# Interface edits in a nanobody designed against a RelE/StbE family toxin

A loop tryptophan marks one edge of an otherwise largely helical site on the target, a type II toxin-antitoxin system mRNA interferase toxin of the RelE/StbE family from Paracoccaceae. The binder is a 121-residue nanobody. All structures and outcomes described here are model predictions, not experimental results.

Target sequence: MPSARPDWTDEARQDLAAIIAYIAADNPAAADAFLDRIIDRTDSLPHHPHAFRKGRLPGTREMVLHPHYILVYAPRADGILILRLLHSARNWP

Starting nanobody: QVQLVESGGGLVQPGGSLRLSCAASGIPFRVLGSGWYRQAPGKQRELVARSFNDKYLRYADSVKGRFTISRDNDKSTVYLQMNSLKPEDTAVYYCNIIYFNLITGTLEQSWGQGTQVTVSS

Structure prediction before any mutation:
Amino acid sequence: MPSARPDWTDEARQDLAAIIAYIAADNPAAADAFLDRIIDRTDSLPHHPHAFRKGRLPGTREMVLHPHYILVYAPRADGILILRLLHSARNWP
Amino acid sequence: QVQLVESGGGLVQPGGSLRLSCAASGIPFRVLGSGWYRQAPGKQRELVARSFNDKYLRYADSVKGRFTISRDNDKSTVYLQMNSLKPEDTAVYYCNIIYFNLITGTLEQSWGQGTQVTVSS
């Protein structure tokens, strides 16, 4: 079985870049740790596509990455699409 | 996959300088983070320097003030300037980037093959 890495929307890629910059401005070591965690968690996600709670949009799920950060994704027949990476206190959509 | 090729290693006397280069090629990509790691014989690979967004820099305590990471965005090359080299800096140095693959949309990580730095009189 191919272990395809998740695909990221343009919006999700922008979300990650902004969050990493925000964290790194204050604490570069925390940014390293957060990035390592995201790589690890997203690499494992295709093996457990339905393990996390249903998301606020139909067809999506939400994985808590950190007490303040949530990954919004959609399981697909052939993989995972990462839609957004959000601060958990934000109103979204 | 992005291909990384390191260069600039070699033999140098204590107190000397070297500049390592890491050229990235192969596919369209957007760098999220770049860095240098090193591994001495019998030791674990350790972070030497990391750059996020070409602005937020992290260095291992043992190299602060002596090493500088930089990147030339126009040439897709990551550099490590190493000054005041010490015998304990002897290691294989590896370039690493974390990036979005712009063909597949995936978050990926690439490592170079490594370049040997030897600091000895």
């Amino acid at each position: 079985m191919p272990s395809a890495r998740p695909d990221w929307t343009d919006e999700a890629r922008q979300d990650l870049a902004a969050i990493i910059a925000y964290i790194a401005a204050d604490n570069p070591a925390a940014a390293d740790a957060f990035l390592d965690r995201i790589i690890d968690r997203t690499d494992s996600l295709p093996h457990h596509p339905h393990a996390f709670r249903k998301g606020r949009l139909p067809g999506t799920r939400e994985m808590v990455l950190h007490p303040h950060y949530i990954l919004v994704y959609a399981p697909r027949a052939d993989g995972i699409l990462i839609l957004r990476l959000l601060h958990s206190a934000r109103n979204w959509p | 996959q992005v291909q990384l090729v390191e260069s600039g290693g070699g033999l140098v006397q204590p107190g000397g300088s070297l500049r390592l280069s890491c050229a990235a090629s192969g596919i369209p990509f957007r760098v999220l983070g770049s860095g240098w790691y090193r591994q001495a014989p019998g030791k674990q690979r350790e972070l030497v320097a990391r750059s996020f967004n070409d602005k937020y820099l992290r260095y291992a305590d043992s190299v602060k003030g002596r090493f500088t990471i930089s990147r030339d965005n126009d040439k897709s090359t990551v550099y490590l300037q190493m000054n005041s080299l010490k015998p304990e800096d002897t290691a294989v140095y590896y370039c690493n980037i974390i990036y979005f693959n712009l063909i597949t949309g995936t978050l990926e990580q690439s490592w170079g093959q490594g370049t040997q730095v030897t600091v000895s009189s």

Residues are numbered sequentially along each chain, not by an antibody scheme. In the starting design, the binder's CDR3 loop meets that tryptophan, W8, along with target R5, R13, L16, L35 and I39. CDR1 reaches target L16, A17 and L35, while CDR2 covers an alanine-rich surface and the acidic target residue D32. Each step is made from the best design so far and compared with it.

Step 1. L32Y/L107E, in CDR1 and CDR3, scores far below the starting design. Binder L32 originally rests against target L16, A17 and L35, and binder L107 against target W8 and I39, but the variant cannot be placed reliably. A bulkier ring at the first nonpolar patch or a charge at the second could be responsible, and the pair does not separate them.

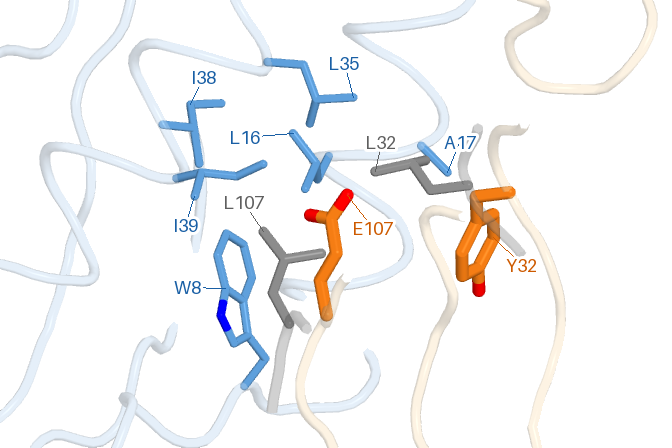
L32Y/L107E overlaid on the earlier design's pose, with old side chains in gray, new ones in orange, and target W8, L16, A17, L35, I38 and I39 in blue. Dashes in these pictures mark polar contacts in a single prediction; the discussion ignores those that don't recur across predictions.

Step 2. With F100V in CDR3, predicted binding is greatly reduced. The phenylalanine ring lies against target W8, R13 and L16, whereas the valine variant has no dependable binding geometry. A short, branched side chain probably cannot span these three residues.

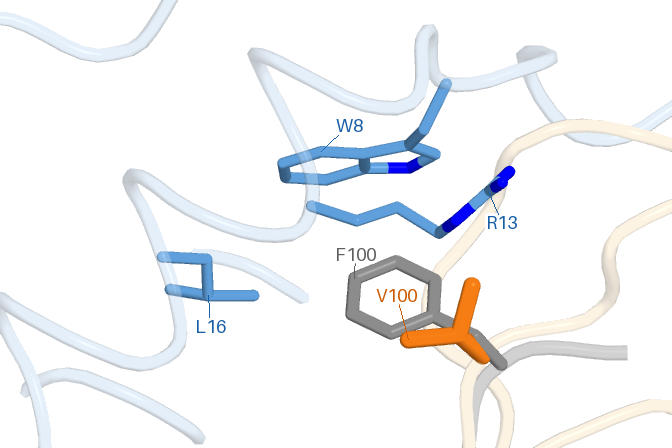
F100V overlaid on the earlier pose, with target W8, R13 and L16.

Step 3. G105W in CDR3 ranks far worse. The glycine forms a backbone-to-backbone hydrogen bond with target W8, and with tryptophan in its place the arrangement of the complex becomes uncertain. Such a bond requires the two main chains to approach closely, which a large indole may obstruct.

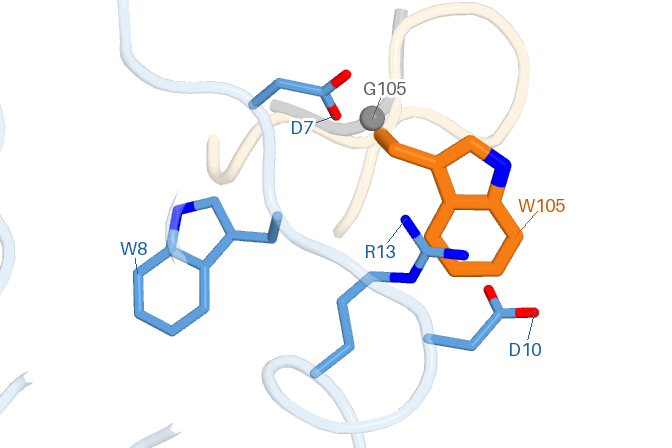
G105W overlaid on the earlier pose, with target D7, W8, D10 and R13.

Step 4. The CDR2 pair F52D/Y56F is expected to give a much weaker binder. Beforehand, binder F52 contacts target I20, A24, A31, D32 and L35, and binder Y56 contacts target A21, A24 and A25. No trustworthy pose emerges afterward. Aspartate would bring a negative charge to a mostly nonpolar patch beside target D32, a plausible cause, although the loss of the tyrosine hydroxyl is not tested separately.

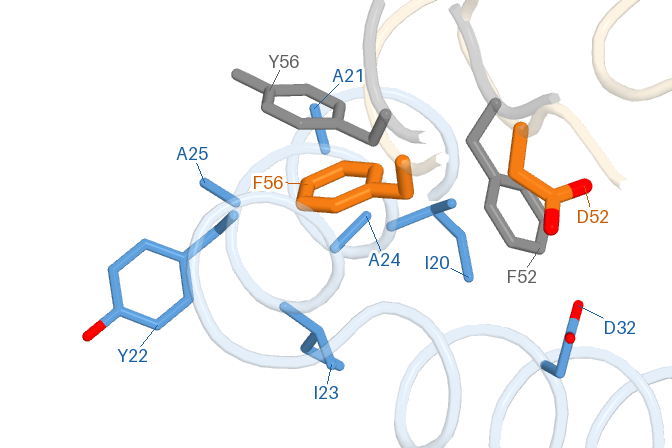
F52D/Y56F overlaid on the earlier pose, with target I20 through A25 and D32.

Step 5. For R58Y in CDR2, predicted affinity is far lower. The arginine lies along target P28 and A29 and forms a salt bridge with D32, while the tyrosine's contacts cannot be assigned with confidence. This step alone does not distinguish the loss of charge from a poor fit of the rigid ring.

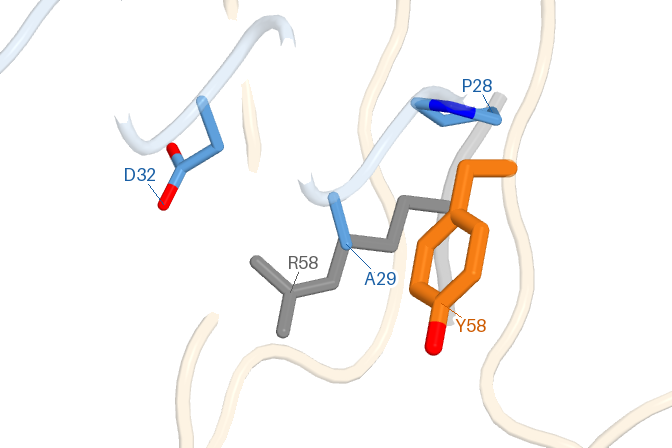
R58Y with target P28, A29 and D32.

Step 6. I98L/F100W in CDR3 scores far below the starting design. Both binder positions keep their target partners: L35 and I39 for residue 98, and W8, R13 and L16 for residue 100. The backbone of binder G105 gains a hydrogen bond to target R13, but binder L32 loses target A17, and binder F52 loses target A24 and A31. The altered CDR3 shape may ease the other loops off the surface, though neither edit can be singled out.

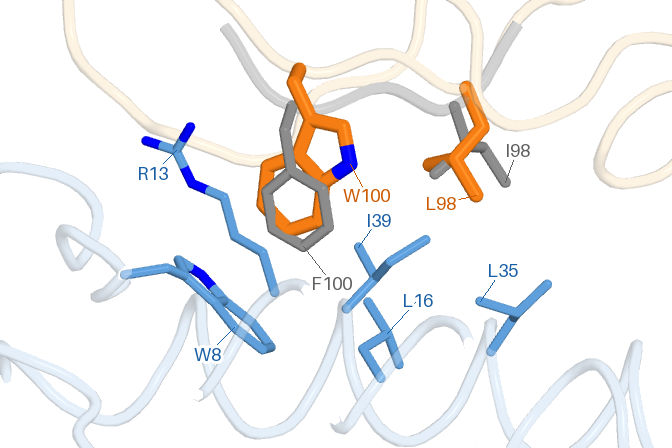
I98L/F100W with target W8, R13, L16, L35 and I39.

Step 7. F100L sharply reduces predicted binding. The ring's contacts with target W8, R13 and L16 give way to a complex that cannot be modelled reliably. Since leucine and valine both fare badly, hydrophobicity alone seems insufficient here, and the broad, flat face of phenylalanine probably matters.

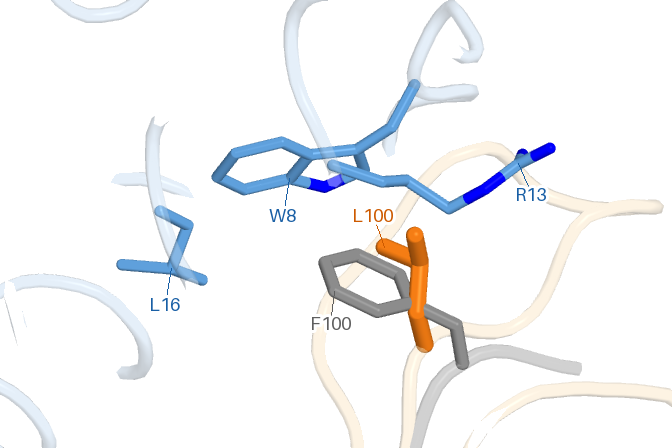
F100L overlaid on the earlier pose, with target W8, R13 and L16.

Step 8. G105S improves predicted binding and is carried forward. Serine keeps the glycine's main-chain hydrogen bond with target W8 and adds no contact, so the contacts do not explain the gain. One possibility is that it restricts the loop's flexibility without the bulk of tryptophan.

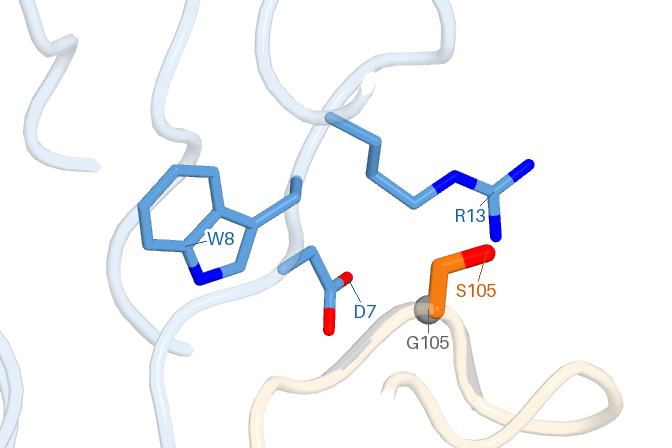
G105S with target D7, W8 and R13.

Step 9. Y56S in CDR2 ranks far worse than the G105S design. The tyrosine covers target A21, A24 and A25, whereas serine touches A24 and P28 and hydrogen-bonds to the A24 backbone. Nearby, binder R58 loses target P28, and binder R50 settles against target D32. In this background, the new bond apparently does not make up for the lost packing.

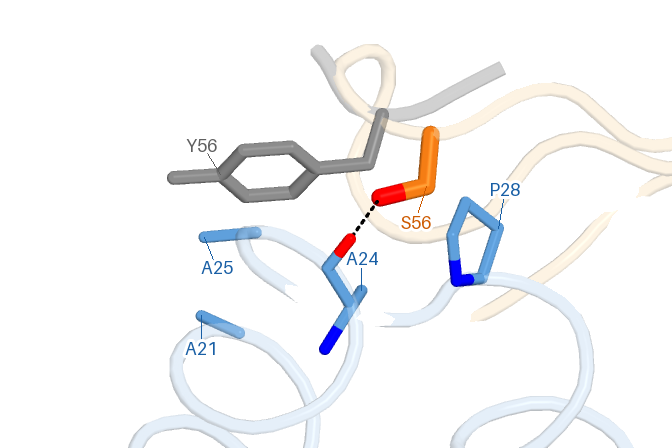
Y56S with target A21, A24, A25 and P28.

Step 10. With L32M in CDR1, predicted affinity is lower. Methionine meets target L16 and A17, just as leucine does in the best design so far. Binder L107 gains contact with target I39, but binder R30 comes close to target R13, another positive charge. That repulsion, or the cost of ordering a more flexible side chain, may account for the decline.

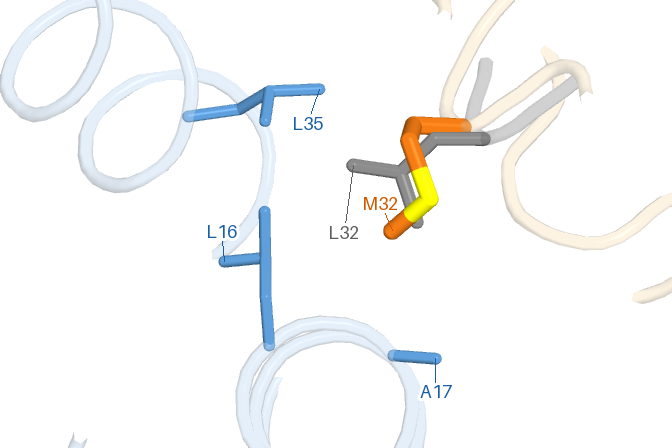
L32M with target L16, A17 and L35.

Step 11. R50P/L102A, in CDR2 and CDR3, is expected to make a far weaker binder. Binder R50 forms a salt bridge with target D32, while binder L102 has no consistent partner, and the variant's position on the target is unresolved. Proline removes the charge and may distort the backbone, making it the likelier cause, but the two edits are not tested apart.

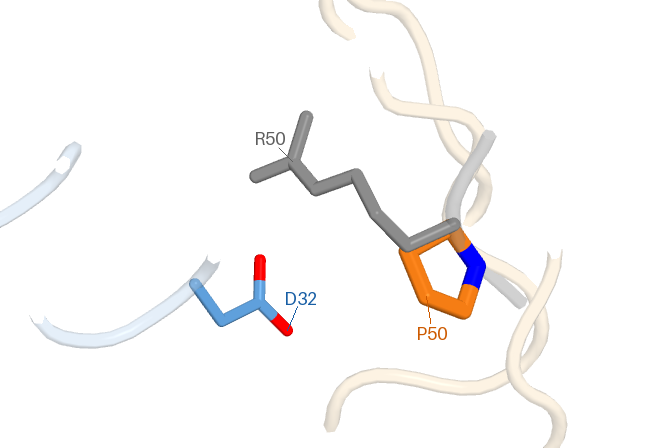
R50P overlaid on the earlier pose, with target D32.

Step 12. R30M/R58L, in CDR1 and CDR2, scores above the best design so far, and both edits are kept. Binder R30 only grazes target A17, and methionine brushes both R13 and A17. At binder position 58, leucine retains target P28 and A29 and replaces the D32 salt bridge with simple packing. Binder L32 also picks up target L35. Removing a positive charge near target R13 could help, as could a compact nonpolar fit at position 58, but the credit cannot be divided.

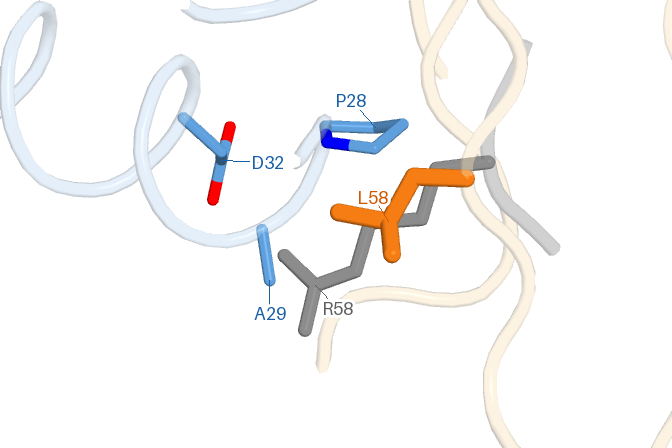
R58L with target P28, A29 and D32.

Step 13. Y56S, now made on the R30M/R58L/G105S design, ranks better and is retained. The tyrosine here contacts only target A24 and A25, and serine again touches A24 and hydrogen-bonds to its backbone. Unlike in step 9, binder residue 58 keeps its contact with target P28. The neighbouring leucine may be what lets serine pay off, although the two backgrounds also differ at position 30.

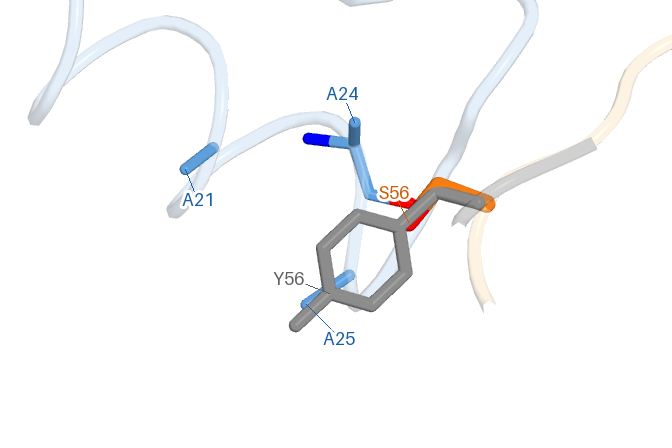
Y56S with target A21, A24 and A25.

Step 14. L57F in CDR2 leaves predicted binding essentially unchanged and is not adopted. Either side chain only skims target P28, which suggests that this position contributes little to the interface. Binder F52 gains contact with target L35, to no evident benefit.

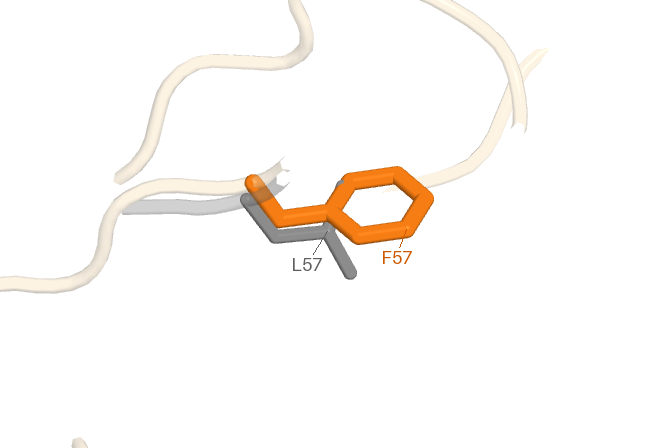
L57F, with no target residue near enough to be drawn.

Step 15. L107Y in CDR3 scores far below the best design so far. Leucine bridges target W8 and I39. Tyrosine keeps W8 but leaves I39 for R13 and L16, adding a hydrogen bond to the R13 backbone. The ring thus turns toward a patch already served by binder F100, and the new contacts probably cannot offset the one it abandons.

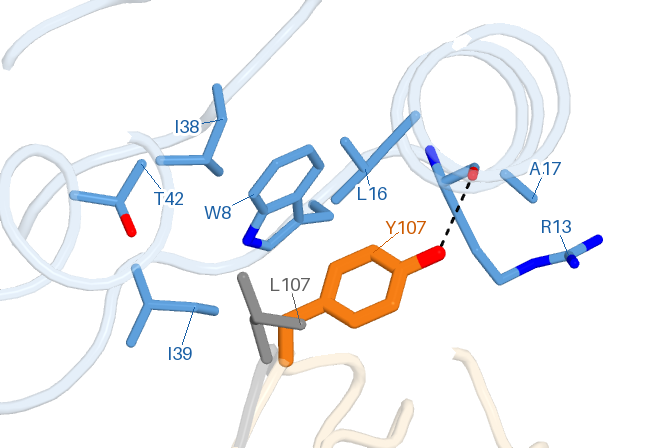
L107Y with target W8, R13, L16, A17, I38, I39 and T42.

Step 16. After F52T/E108D, in CDR2 and CDR3, predicted affinity is much lower. Binder F52 spans target I20, A24, P28, A31 and D32, of which threonine retains only A31. Binder residue 108 goes from a glancing contact with target R5 to a salt bridge. Binder L58 also loses target P28, while binder R50 gains packing against target D32. Loss of the ring probably outweighs the new ion pair, though the edits are not isolated.

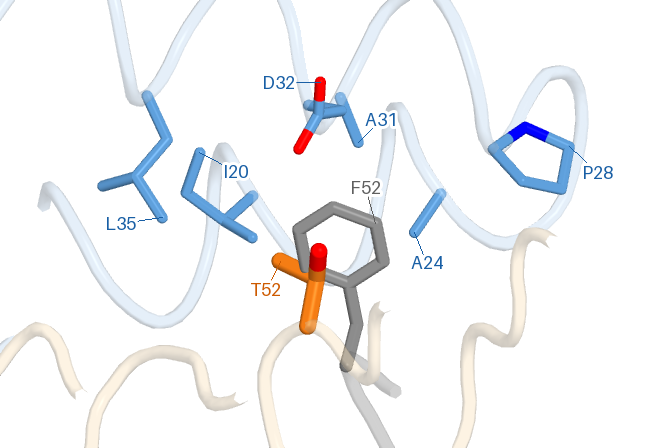
F52T with target I20, A24, P28, A31, D32 and L35.

Step 17. L58D in CDR2 ranks far worse. Leucine lies across target P28, A29 and D32, whereas aspartate reaches only P28. Its carboxylate is likely repelled by target D32 and offers little nonpolar surface to the proline and alanine.

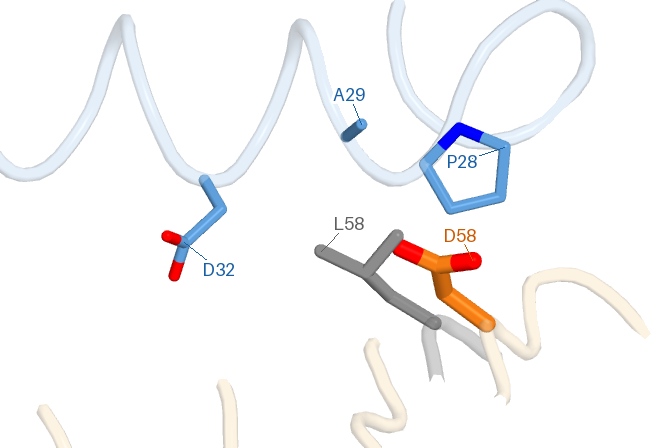
L58D with target P28, A29 and D32.

Step 18. With L107V in CDR3, predicted binding is strongly reduced. Valine keeps the leucine's contact with target W8 but loses I39, while binder F52 gains target L35. Valine appears too short to bridge the pair, and together with step 15 this points to the I39 contact as important.

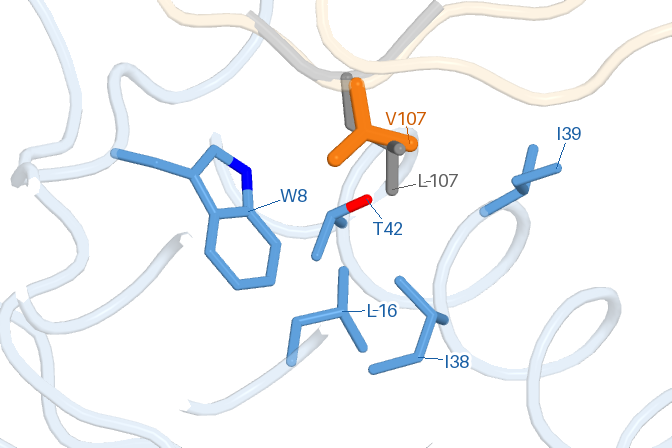
L107V with target W8, L16, I38, I39 and T42.

The best design overall comes from step 13 and carries R30M/Y56S/R58L/G105S. It ranks far better than the starting nanobody, and its interface is modelled with confidence.

Final nanobody: QVQLVESGGGLVQPGGSLRLSCAASGIPFMVLGSGWYRQAPGKQRELVARSFNDKSLLYADSVKGRFTISRDNDKSTVYLQMNSLKPEDTAVYYCNIIYFNLITSTLEQSWGQGTQVTVSS

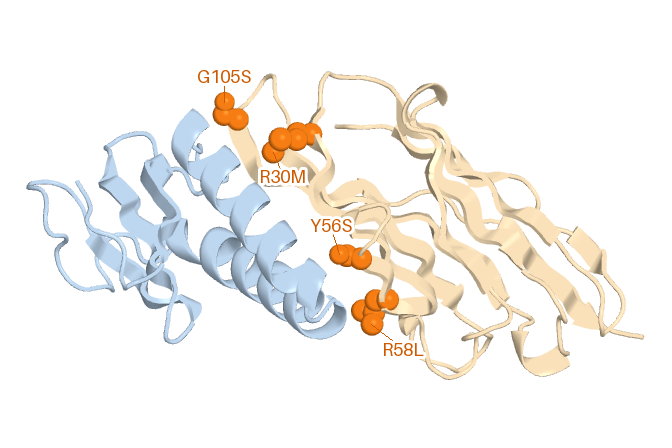
The whole final complex, with the target in pale blue, the binder in pale orange, and the side chains that differ from the start as orange spheres.

Against this target, the predictions favor closely fitted nonpolar side chains supported by a few polar contacts. In CDR3, they favor phenylalanine at 100 against target W8, R13 and L16, leucine at 107 between target W8 and I39, and a small serine at 105, whose backbone bonds to target W8. Binder L32 and I98 cover the adjoining surface of target L16, A17, L35 and I39. Leucine outranks methionine at 32, while I98 is never edited alone.

In CDR2, the favored design keeps the broad ring of F52 and the salt bridge from R50 to target D32, although the evidence for both comes from paired edits. A second salt bridge from position 58 is dispensable: leucine serves there, in combination with an uncharged methionine at 30 beside target R13. Serine at 56, bonded to the backbone of target A24, is favored only once that pair is present.

The predictions disfavor aliphatic replacements at 100, great bulk at 105, tyrosine or aspartate at 58, and side chains at 107 that give up target I39. An added hydrogen bond or salt bridge does not by itself raise predicted affinity, and variants that gain one while losing substantial nonpolar packing rank far worse.